Changing a minibinder at its interface with a Knr4/Smi1-like protein

A tryptophan ends the chain of the target, a bacterial Knr4/Smi1-like domain-containing protein, and lends its large ring to the site studied here. The binder was a 79-residue miniprotein that met this site mainly with a helix. All structures and binding outcomes here were predicted by computer, and none was measured.

Target sequence: MKEELMRRIEYFLENHPELKGVPATIKEIAKAEEELQIKLDDDYKEFIKRFGGSYAGIAIHAFSNASSLGNETIIKLTNWCRESFEGDEFSPEINKSLIFSDDGSGNPIAINANGEVVIYYHDSGDKEVLSRSFGSFVEENFAEW

Starting binder sequence: GIIFTHTQDGINLTVIIEDLDSDDGDEIVYEVYMDDDGDVVIRNVRRNGKTVEFRDAGLTKKEHSYISFITALFFAELN

Co-folded model of the target and the binder:
């Protein structure tokens, strides 16, 4: 993650504490990697270690989320998505991905095994690559309102 | 210029985005409420007075960002 972007997010969340989660611990991250059988993206880990599950232009779930995100952990979101897309064309990719958000219409947003941020559409069954990385995804979606 | 506004009345939130410099007076109205389970539910989305699905509203990145931000604050306030 770019340090200037992280400073902008930190300042924004200081001014909107209801949007900031509780920083993730190394134990929480290790547990999620074991349960989900994936390695978490380095930029995503940096974000959640500093901000937890926070709103930063979009809801970014972790383990202890801001009140604005509800209480769904990334373990819960990822398991739901894997179950919901069982037998789907993209199920093999989804089973190696982390789901950390949605688009407000129930379409899951994931980080895949290649580090890309992707959305999977329930209605059409399509996939769209939103960004090449989690860091770029946050930069593109973050605005200081 | 573009004007970004919102109003809240209890469990109801209305976001209005107006481009006052547009020849046709471009306007988005986004209406949601919080249901009994604490979930935010879209009541109505209009583009220039015409009801559309949220995904079909043609929202710019900035319009999406504002709606998302205000909805997050609304959710936090009520939960």
């Amino acid at each position: 993650m770019k340090e200037e972007l992280m400073r902008r997010i930190e300042y924004f969340l200081e001014n909107h504490p209801e949007l900031k989660g509780v920083p993730a611990t190394i134990k929480e991250i290790a547990k999620a990697e074991e349960e989900l059988q994936i390695k978490l993206d380095d930029d995503y880990k940096e974000f959640i270690k500093r901000f937890g599950g926070s709103y930063a232009g979009i809801a970014i779930h972790a383990f202890s989320n801001a009140s604005s995100l509800g209480n769904e952990t990334i373990i819960k979101l990822t398991n739901w998505c894997r179950e919901s897309f069982e037998g789907d064309e993209f199920s093999p990719e989804i089973n190696k991905s982390l789901i950390f958000s949605d688009d407000g219409s129930g379409n899951p947003i994931a980080i895949n095994a290649n580090g890309e941020v992707v959305i999977y559409y329930h209605d059409s069954g399509d996939k769209e690559v939103l960004s090449r990385s989690f860091g770029s995804f946050v930069e593109e979606n973050f605005a200081e309102w | 210029g573009i004007i970004f506004t919102h109003t809240q009345d209890g469990i109801n939130l209305t976001v209005i985005i107006e481009d006052l410099d547009s020849d046709d007076g471009d306007e988005i109205v986004y209406e949601v409420y919080m249901d009994d389970d604490g979930d935010v539910v879209i009541r109505n989305v209009r583009r220039n007075g015409k009801t559309v699905e949220f995904r079909d509203a043609g929202l710019t990145k900035k319009e999406h960002s504002y709606i998302s931000f205000i909805t997050a604050l609304f959710f936090a306030e009520l939960n």

At the start, the binder's Phe4, Lys62, Ser65 and Tyr66 gathered around that tryptophan, Trp145. Further along the binder's helix, Phe69 lay against the target's Phe12, His16, Leu19, Tyr55 and Trp145, and the helix ended near the target's Ser67 and Ser68. Each variant was made from the best design so far and compared with it. All changes were in the binder.

Variant 1. F75R: probably a better binder, according to the prediction. Late in the helix, Phe75 had rested on the target's Ser67, Ser68 and Gly70. Arginine kept the contact with Ser68 and hydrogen-bonded to its backbone, while the binder's Asn79 gained a bond to the backbone of Ser67. This polar stretch seemed to suit a hydrogen-bond donor better than a bare ring. The change was carried forward.

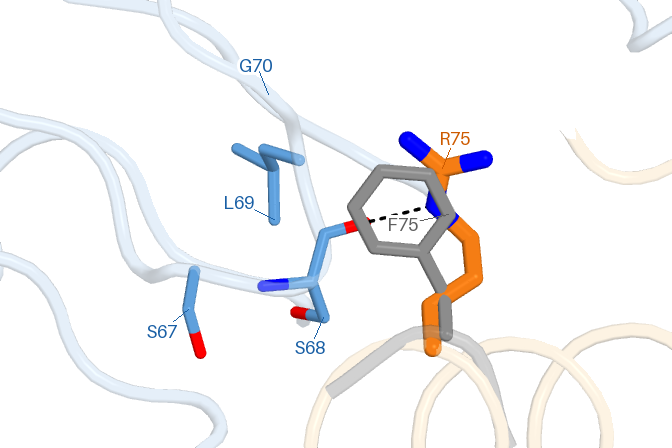
F75R beside the target's Ser67, Ser68, Leu69 and Gly70, with the old side chain gray, the new one orange and target residues blue. Each close-up shows one of several predicted models, with close polar atoms joined by dashes; the text goes by what most predictions agree on, which may be fewer bonds.

Variant 2. What F4W, S65T and L73M did, basically, was reduce predicted binding. The new Trp4 still touched the target's Trp145, and Met73 still touched its Glu18 and Leu19. Thr65 kept serine's hydrogen bond to Trp145 but moved its packing to the target's Gly57 and Asn141, and its backbone bonded to Tyr55. The binder's Ser68 lost its hold on Tyr55, although contacts formed elsewhere. With such mixed effects, no single change could be blamed.

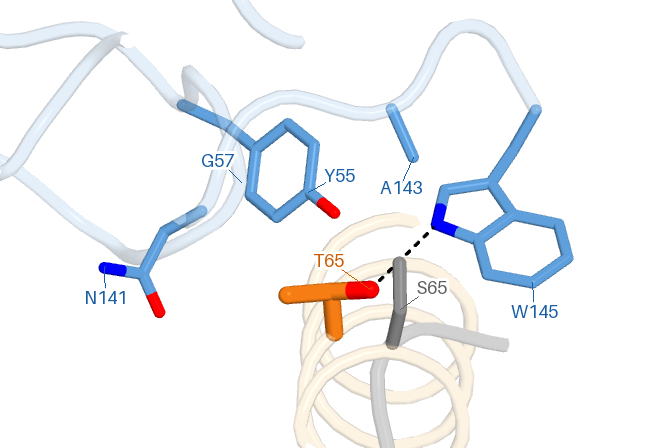
S65T with the target's Tyr55, Gly57, Asn141 and Trp145.

Variant 3. Against the target, K62G, F69W and N79D made for a far worse predicted binder. No reliable complex emerged. Glycine removed a side chain that had lain on the target's Trp145, and glycine also tends to loosen helices. Tryptophan may have crowded the space Phe69 had filled, and aspartate lacked the amide with which Asn79 could donate to the target's Ser67 backbone.

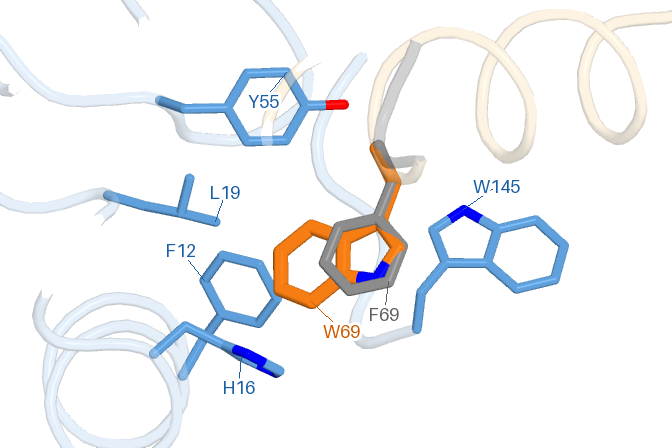
F69W, overlaid on the earlier design's pose, among the target's Phe12, His16, Leu19, Tyr55 and Trp145.

Variant 4. All told, the M34L, R55K and S65D variant was predicted to bind much more weakly. It had no dependable pose. The binder's Met34, in a strand, and Arg55, in a loop, had made no steady target contact at this stage. Suspicion therefore fell on position 65, where a negative charge replaced a small serine bonded to the target's Trp145, though that change was not tested alone.

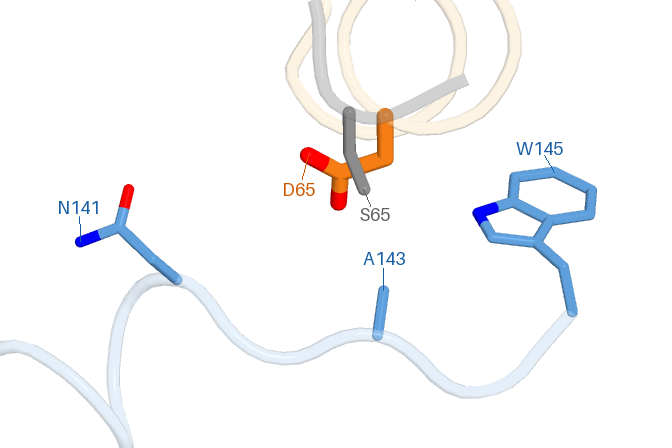
S65D near the target's Asn141, Ala143 and Trp145.

Variant 5. K62S, S65F and R75M: a far worse binder, as modelled. Its placement on the target was uncertain. Serine offered the target's Trp145 less surface than Lys62 had, and phenylalanine put a bulky ring where Ser65 had hydrogen-bonded to it. Methionine could not supply arginine's bond to the target's Ser68 backbone. Any of these could have mattered.

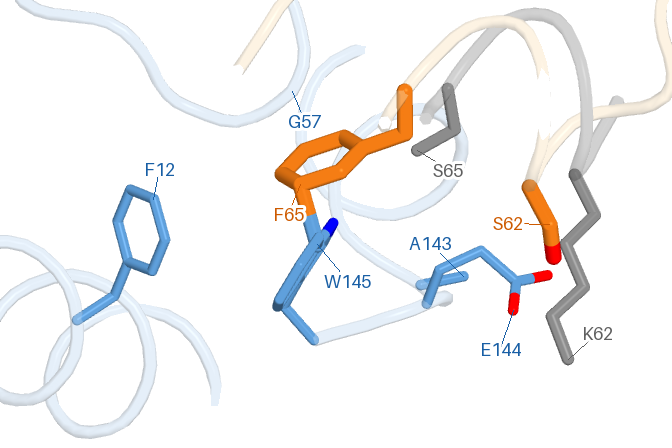
S65F and K62S with the target's Phe12, Gly57, Ala143 and Trp145.

Variant 6. The computed effect of Y66M, F69Y and N79H was a steep drop in binding. No convincing pose was found. Methionine took away the ring that Tyr66 had set against the target's Trp145, while tyrosine added a hydroxyl in the largely nonpolar surroundings of Phe69. Histidine replaced the amide beside the target's Ser67. Their separate effects remained unknown.

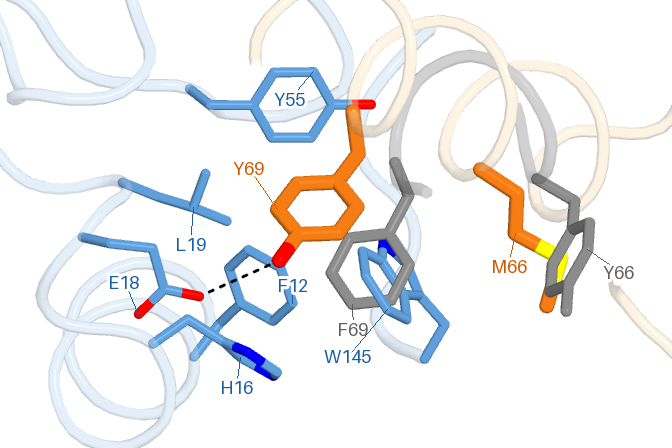
F69Y and Y66M with the target's Phe12, His16, Leu19, Tyr55 and Trp145.

Variant 7. Against the target, Y66N made for a much weaker binder in the prediction. This change alone left the complex without a trustworthy pose. Tyr66 had packed only on the target's Trp145, so a short polar amide was apparently a poor substitute for a broad ring there. Asparagine's low preference for helices may have added to the cost.

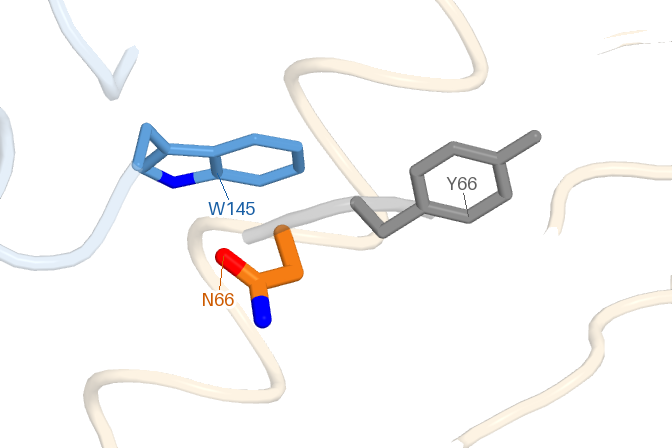
Y66N beside the target's Trp145.

Variant 8. Altogether, the K61G, R75M and A76S variant was expected to bind far less well. It could not be placed reliably. Glycine removed the lysine that had bonded to the backbone of the target's Glu140, and methionine removed the donor to its Ser68. Serine made position 76 more polar where alanine had fitted against the target's Glu18 and Ser68. The combination plausibly weakened both ends of the helix.

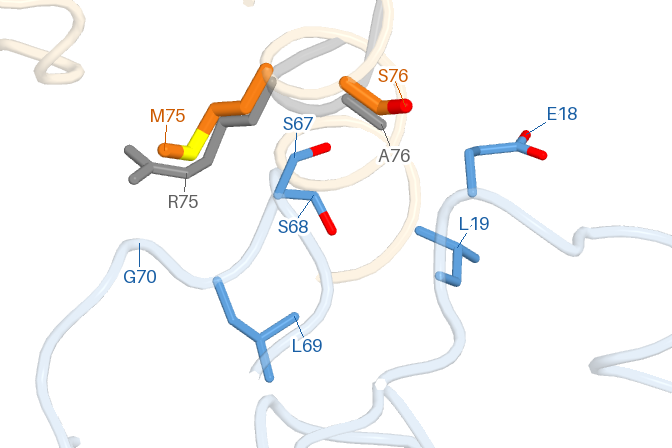
A76S and R75M with the target's Glu18, Leu19, Ser67, Ser68 and Gly70.

Variant 9. F69M and L73V: a far poorer binder, going by the model. No settled pose resulted. Phe69 and Leu73, a helical turn apart, had together covered the target's Leu19. Flexible methionine and shorter, branched valine were both still nonpolar, which suggested that greasiness was not enough without the matching shape.

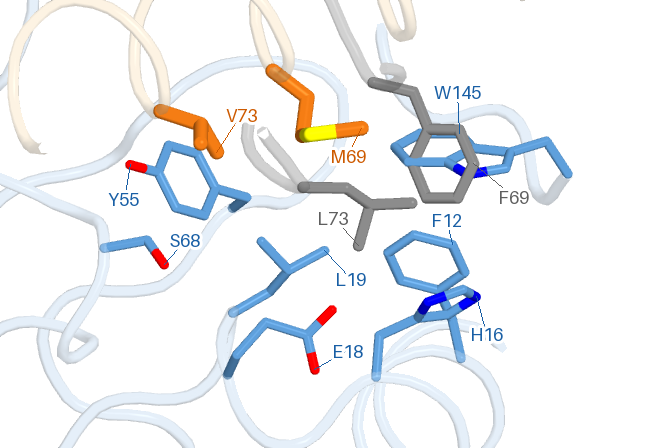
F69M and L73V with the target's Phe12, His16, Glu18, Leu19, Tyr55 and Trp145.

Variant 10. What F69L did was cut predicted binding sharply. Again the pose was unreliable, this time with position 69 changed alone. Leucine is hydrophobic and comfortable in a helix, but it probably could not span the target's Phe12, His16, Leu19, Tyr55 and Trp145 as the flat phenyl ring had.

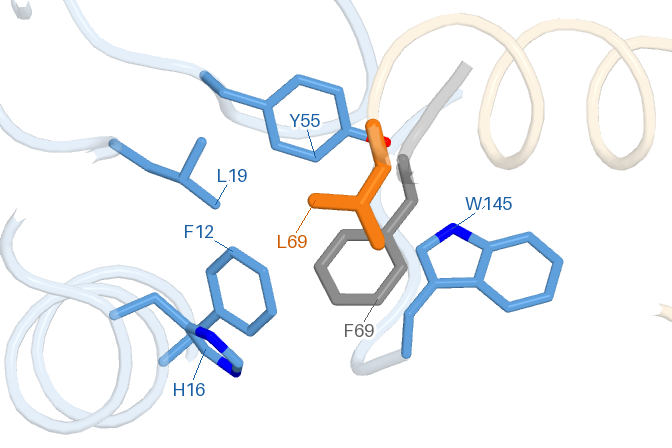
F69L among the target's Phe12, His16, Leu19, Tyr55 and Trp145.

Variant 11. Against the target, K62R, S68T and N79Q made for a better predicted binder. Arg62 lay on the target's Trp145, as lysine had. In mid-helix, Thr68 kept the hydrogen bond to the target's Tyr55 and added one to the backbone of Gly57. Gln79 kept the bond to the target's Ser67 and also packed against it. The binder's Ile42 and Phe54 reached the target's loop at Gly104 and Ser105, although some contacts faded, including Ala72 on the target's Tyr55. These conservative changes seemed to refine the fit as a group, and all were carried forward.

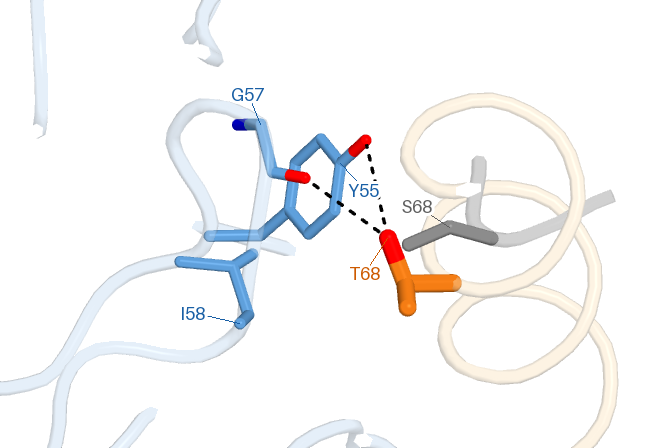
S68T with the target's Tyr55, Gly57 and Ile58.

Variant 12. All told, the Y66E and F69A variant was computed to bind far more weakly. It yielded no credible pose. Glutamate put a charge where Tyr66 had covered the target's Trp145, and alanine left only a methyl group to face the aromatic cluster around Phe69. The result agreed with the earlier single changes at both positions.

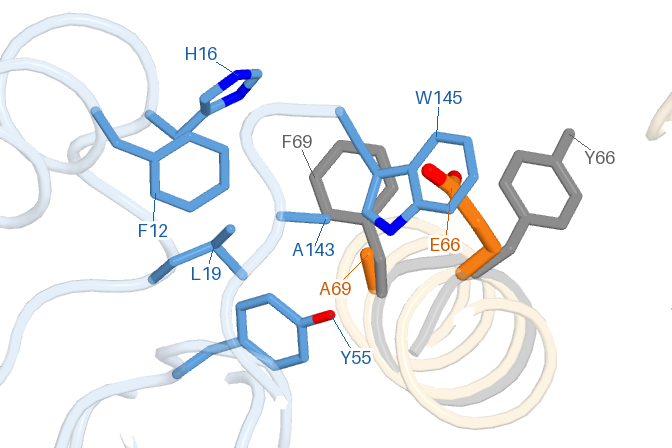
F69A and Y66E, overlaid on the earlier design's pose, with the target's Phe12, His16, Leu19, Tyr55 and Trp145.

Variant 13. R55F, K61R and S65Q: a much worse binder, by prediction. Its position on the target was unresolved. By now the binder's Arg55 had been packing on the target's Tyr121, hydrogen-bonding to Ser124 and forming a salt bridge with Asp126, and phenylalanine could make neither polar link. Arginine preserved the charge of Lys61, which had paired with the target's Glu140. Glutamine may have been too long for the place of Ser65 between the target's Gly57 and Trp145.

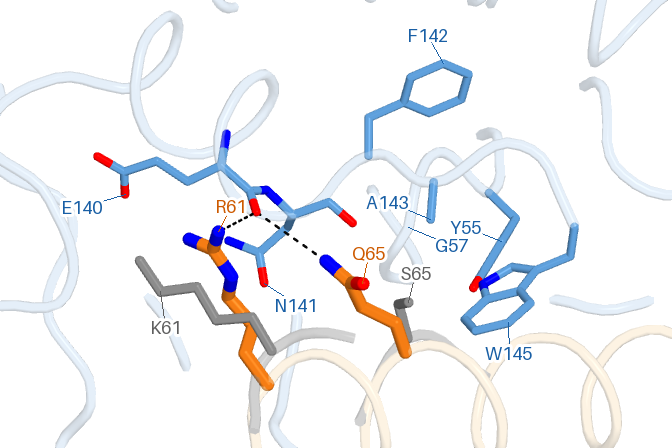
S65Q and K61R with the target's Tyr55, Gly57, Glu140 and Trp145.

Variant 14. What I42V, R62Q and Y66F did, basically, was lower modelled binding by a large margin. In a binder strand, Val42 only grazed the target's Gly104, whereas isoleucine had packed on Ser105. Gln62 and Phe66 both still lay on the target's Trp145, and the binder's Ser65 traded its packing on Gly57 for a bond to Tyr55. These modest shifts did not explain so large a loss.

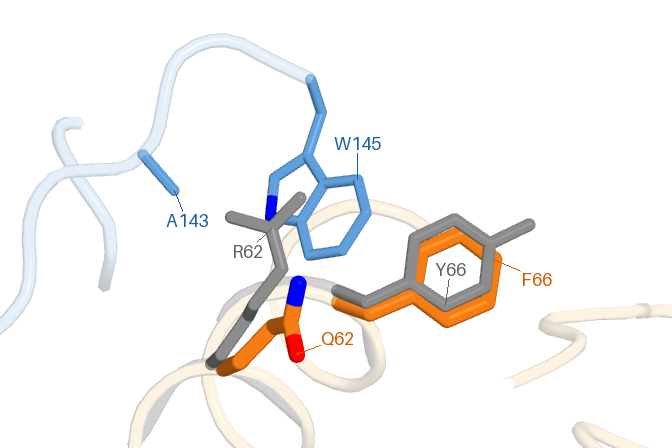
R62Q and Y66F with the target's Ala143 and Trp145.

Variant 15. Against the target, Q79H made for a worse predicted binder. At the binder's last position, glutamine had packed on the target's Ser67 and bonded to its backbone, but histidine hardly reached it. A flexible amide probably found that backbone more easily than a rigid ring did.

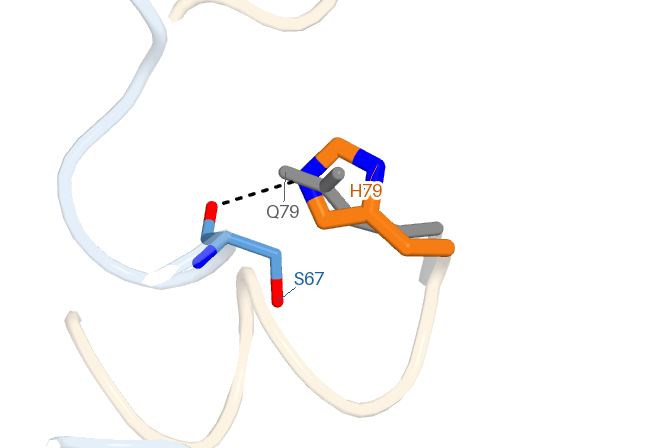
Q79H beside the target's Ser67.

Variant 16. All told, the D23E and I42M variant was predicted to bind more strongly. Position 23 had no steady target contact before or after. Met42 packed on the target's Ser105, as isoleucine had, and the binder's Tyr30 gained a hydrogen bond to the backbone of Gly104. The binder's Thr68 and Arg75 added packing on the target's Ile58 and Leu69, respectively, while its Phe54 and His64 lost some. Flexible methionine may have let the strands settle against the target's loop, but its effect was not isolated. Both changes were carried forward.

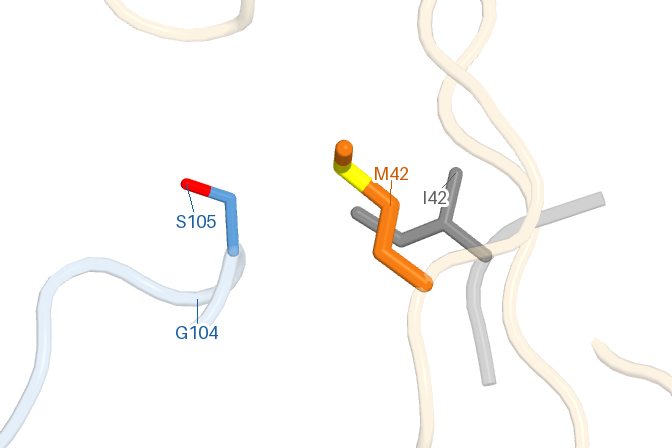
I42M with the target's Gly104 and Ser105.

Variant 17. Y30R: a far worse binder, as computed. From its strand, Tyr30 had rested on the target's Gly104 and bonded to its backbone. Arginine made no lasting contact, and the binder's Met42 lost Ser105 as well. New contacts from the binder's Ser65 did not compensate, nor did relief of the like-charge approaches of its Asp39 to the target's Glu72 and its Glu53 to Asp123. Tyrosine's ring and hydroxyl apparently helped hold this edge of the interface.

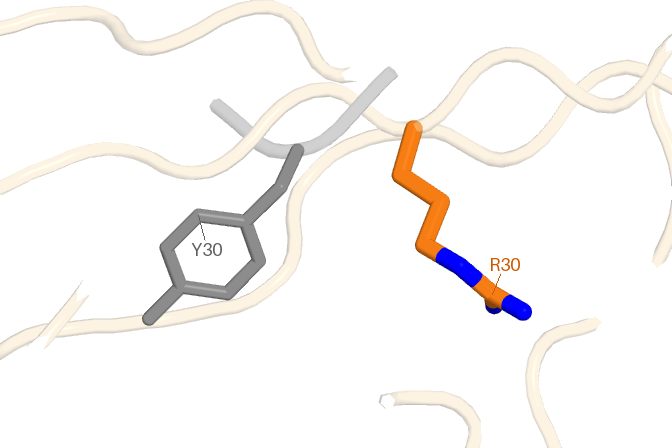
Y30R, with the old binder overlaid on the new pose and no target residue near enough to be drawn.

Variant 18. What F4V and Y66I did was reduce expected binding severely. No dependable complex was found. Phe4, on the first strand, and Tyr66, on the helix, had both packed on the target's Trp145. Smaller, branched side chains probably covered that ring poorly, though the two effects could not be separated.

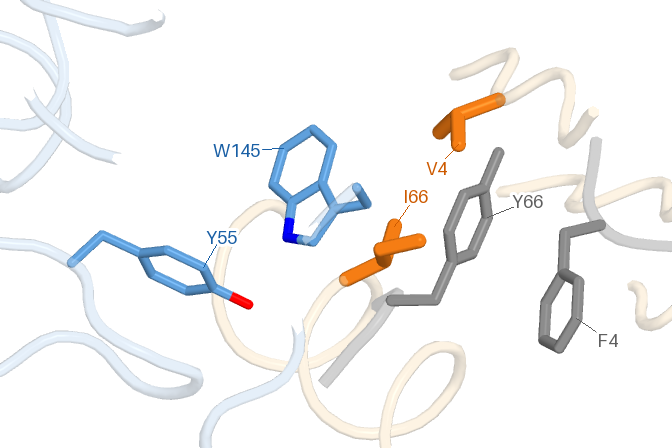
Y66I and F4V with the target's Tyr55 and Trp145.

The best design overall was variant 16, carrying D23E, I42M, K62R, S68T, F75R and N79Q. It was predicted to bind far better than the starting design, and its modelled interface was a confident one.

Final binder sequence: GIIFTHTQDGINLTVIIEDLDSEDGDEIVYEVYMDDDGDVVMRNVRRNGKTVEFRDAGLTKREHSYITFITALFRAELQ

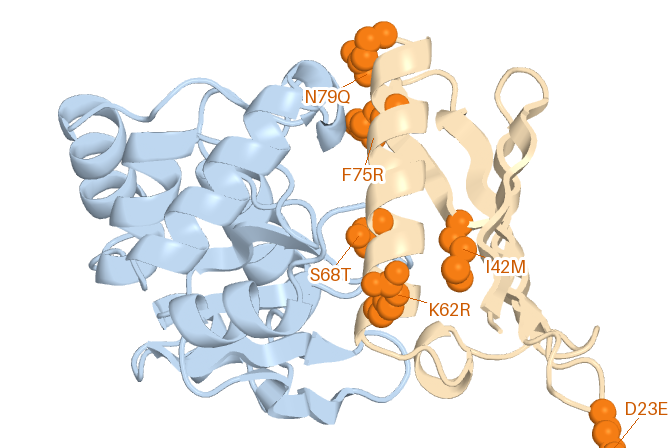
The final complex, with the target pale blue, the binder pale orange and side chains that differ from the start as orange spheres.

The predictions favored an aromatic center for a binder to this target. That meant phenylalanine at 69, against the target's Phe12, His16, Leu19, Tyr55 and Trp145, and tyrosine at 66, joining the binder's Phe4 and Arg62 around Trp145. Small hydroxyl side chains, Ser65 and Thr68, suited the target's Tyr55 and Gly57, while the binder's Leu73 and Ala76 provided nonpolar packing near the target's Glu18.

At the edges, the predictions favored side chains able to reach the target's loops: Arg75 and Gln79 along its Ser67 to Gly70 stretch, and Tyr30 with Met42 at its Gly104 and Ser105. The binder's Arg55 and Lys61 supplied positive charges for the target's Asp126 and Glu140.

The clearest changes to avoid, each tested alone, were leucine at 69, asparagine at 66, arginine at 30 and, less severely, histidine at 79. Every other replacement of Phe69, Tyr66 or Ser65 was also predicted to bind worse, but always alongside other changes, so those warnings were less certain.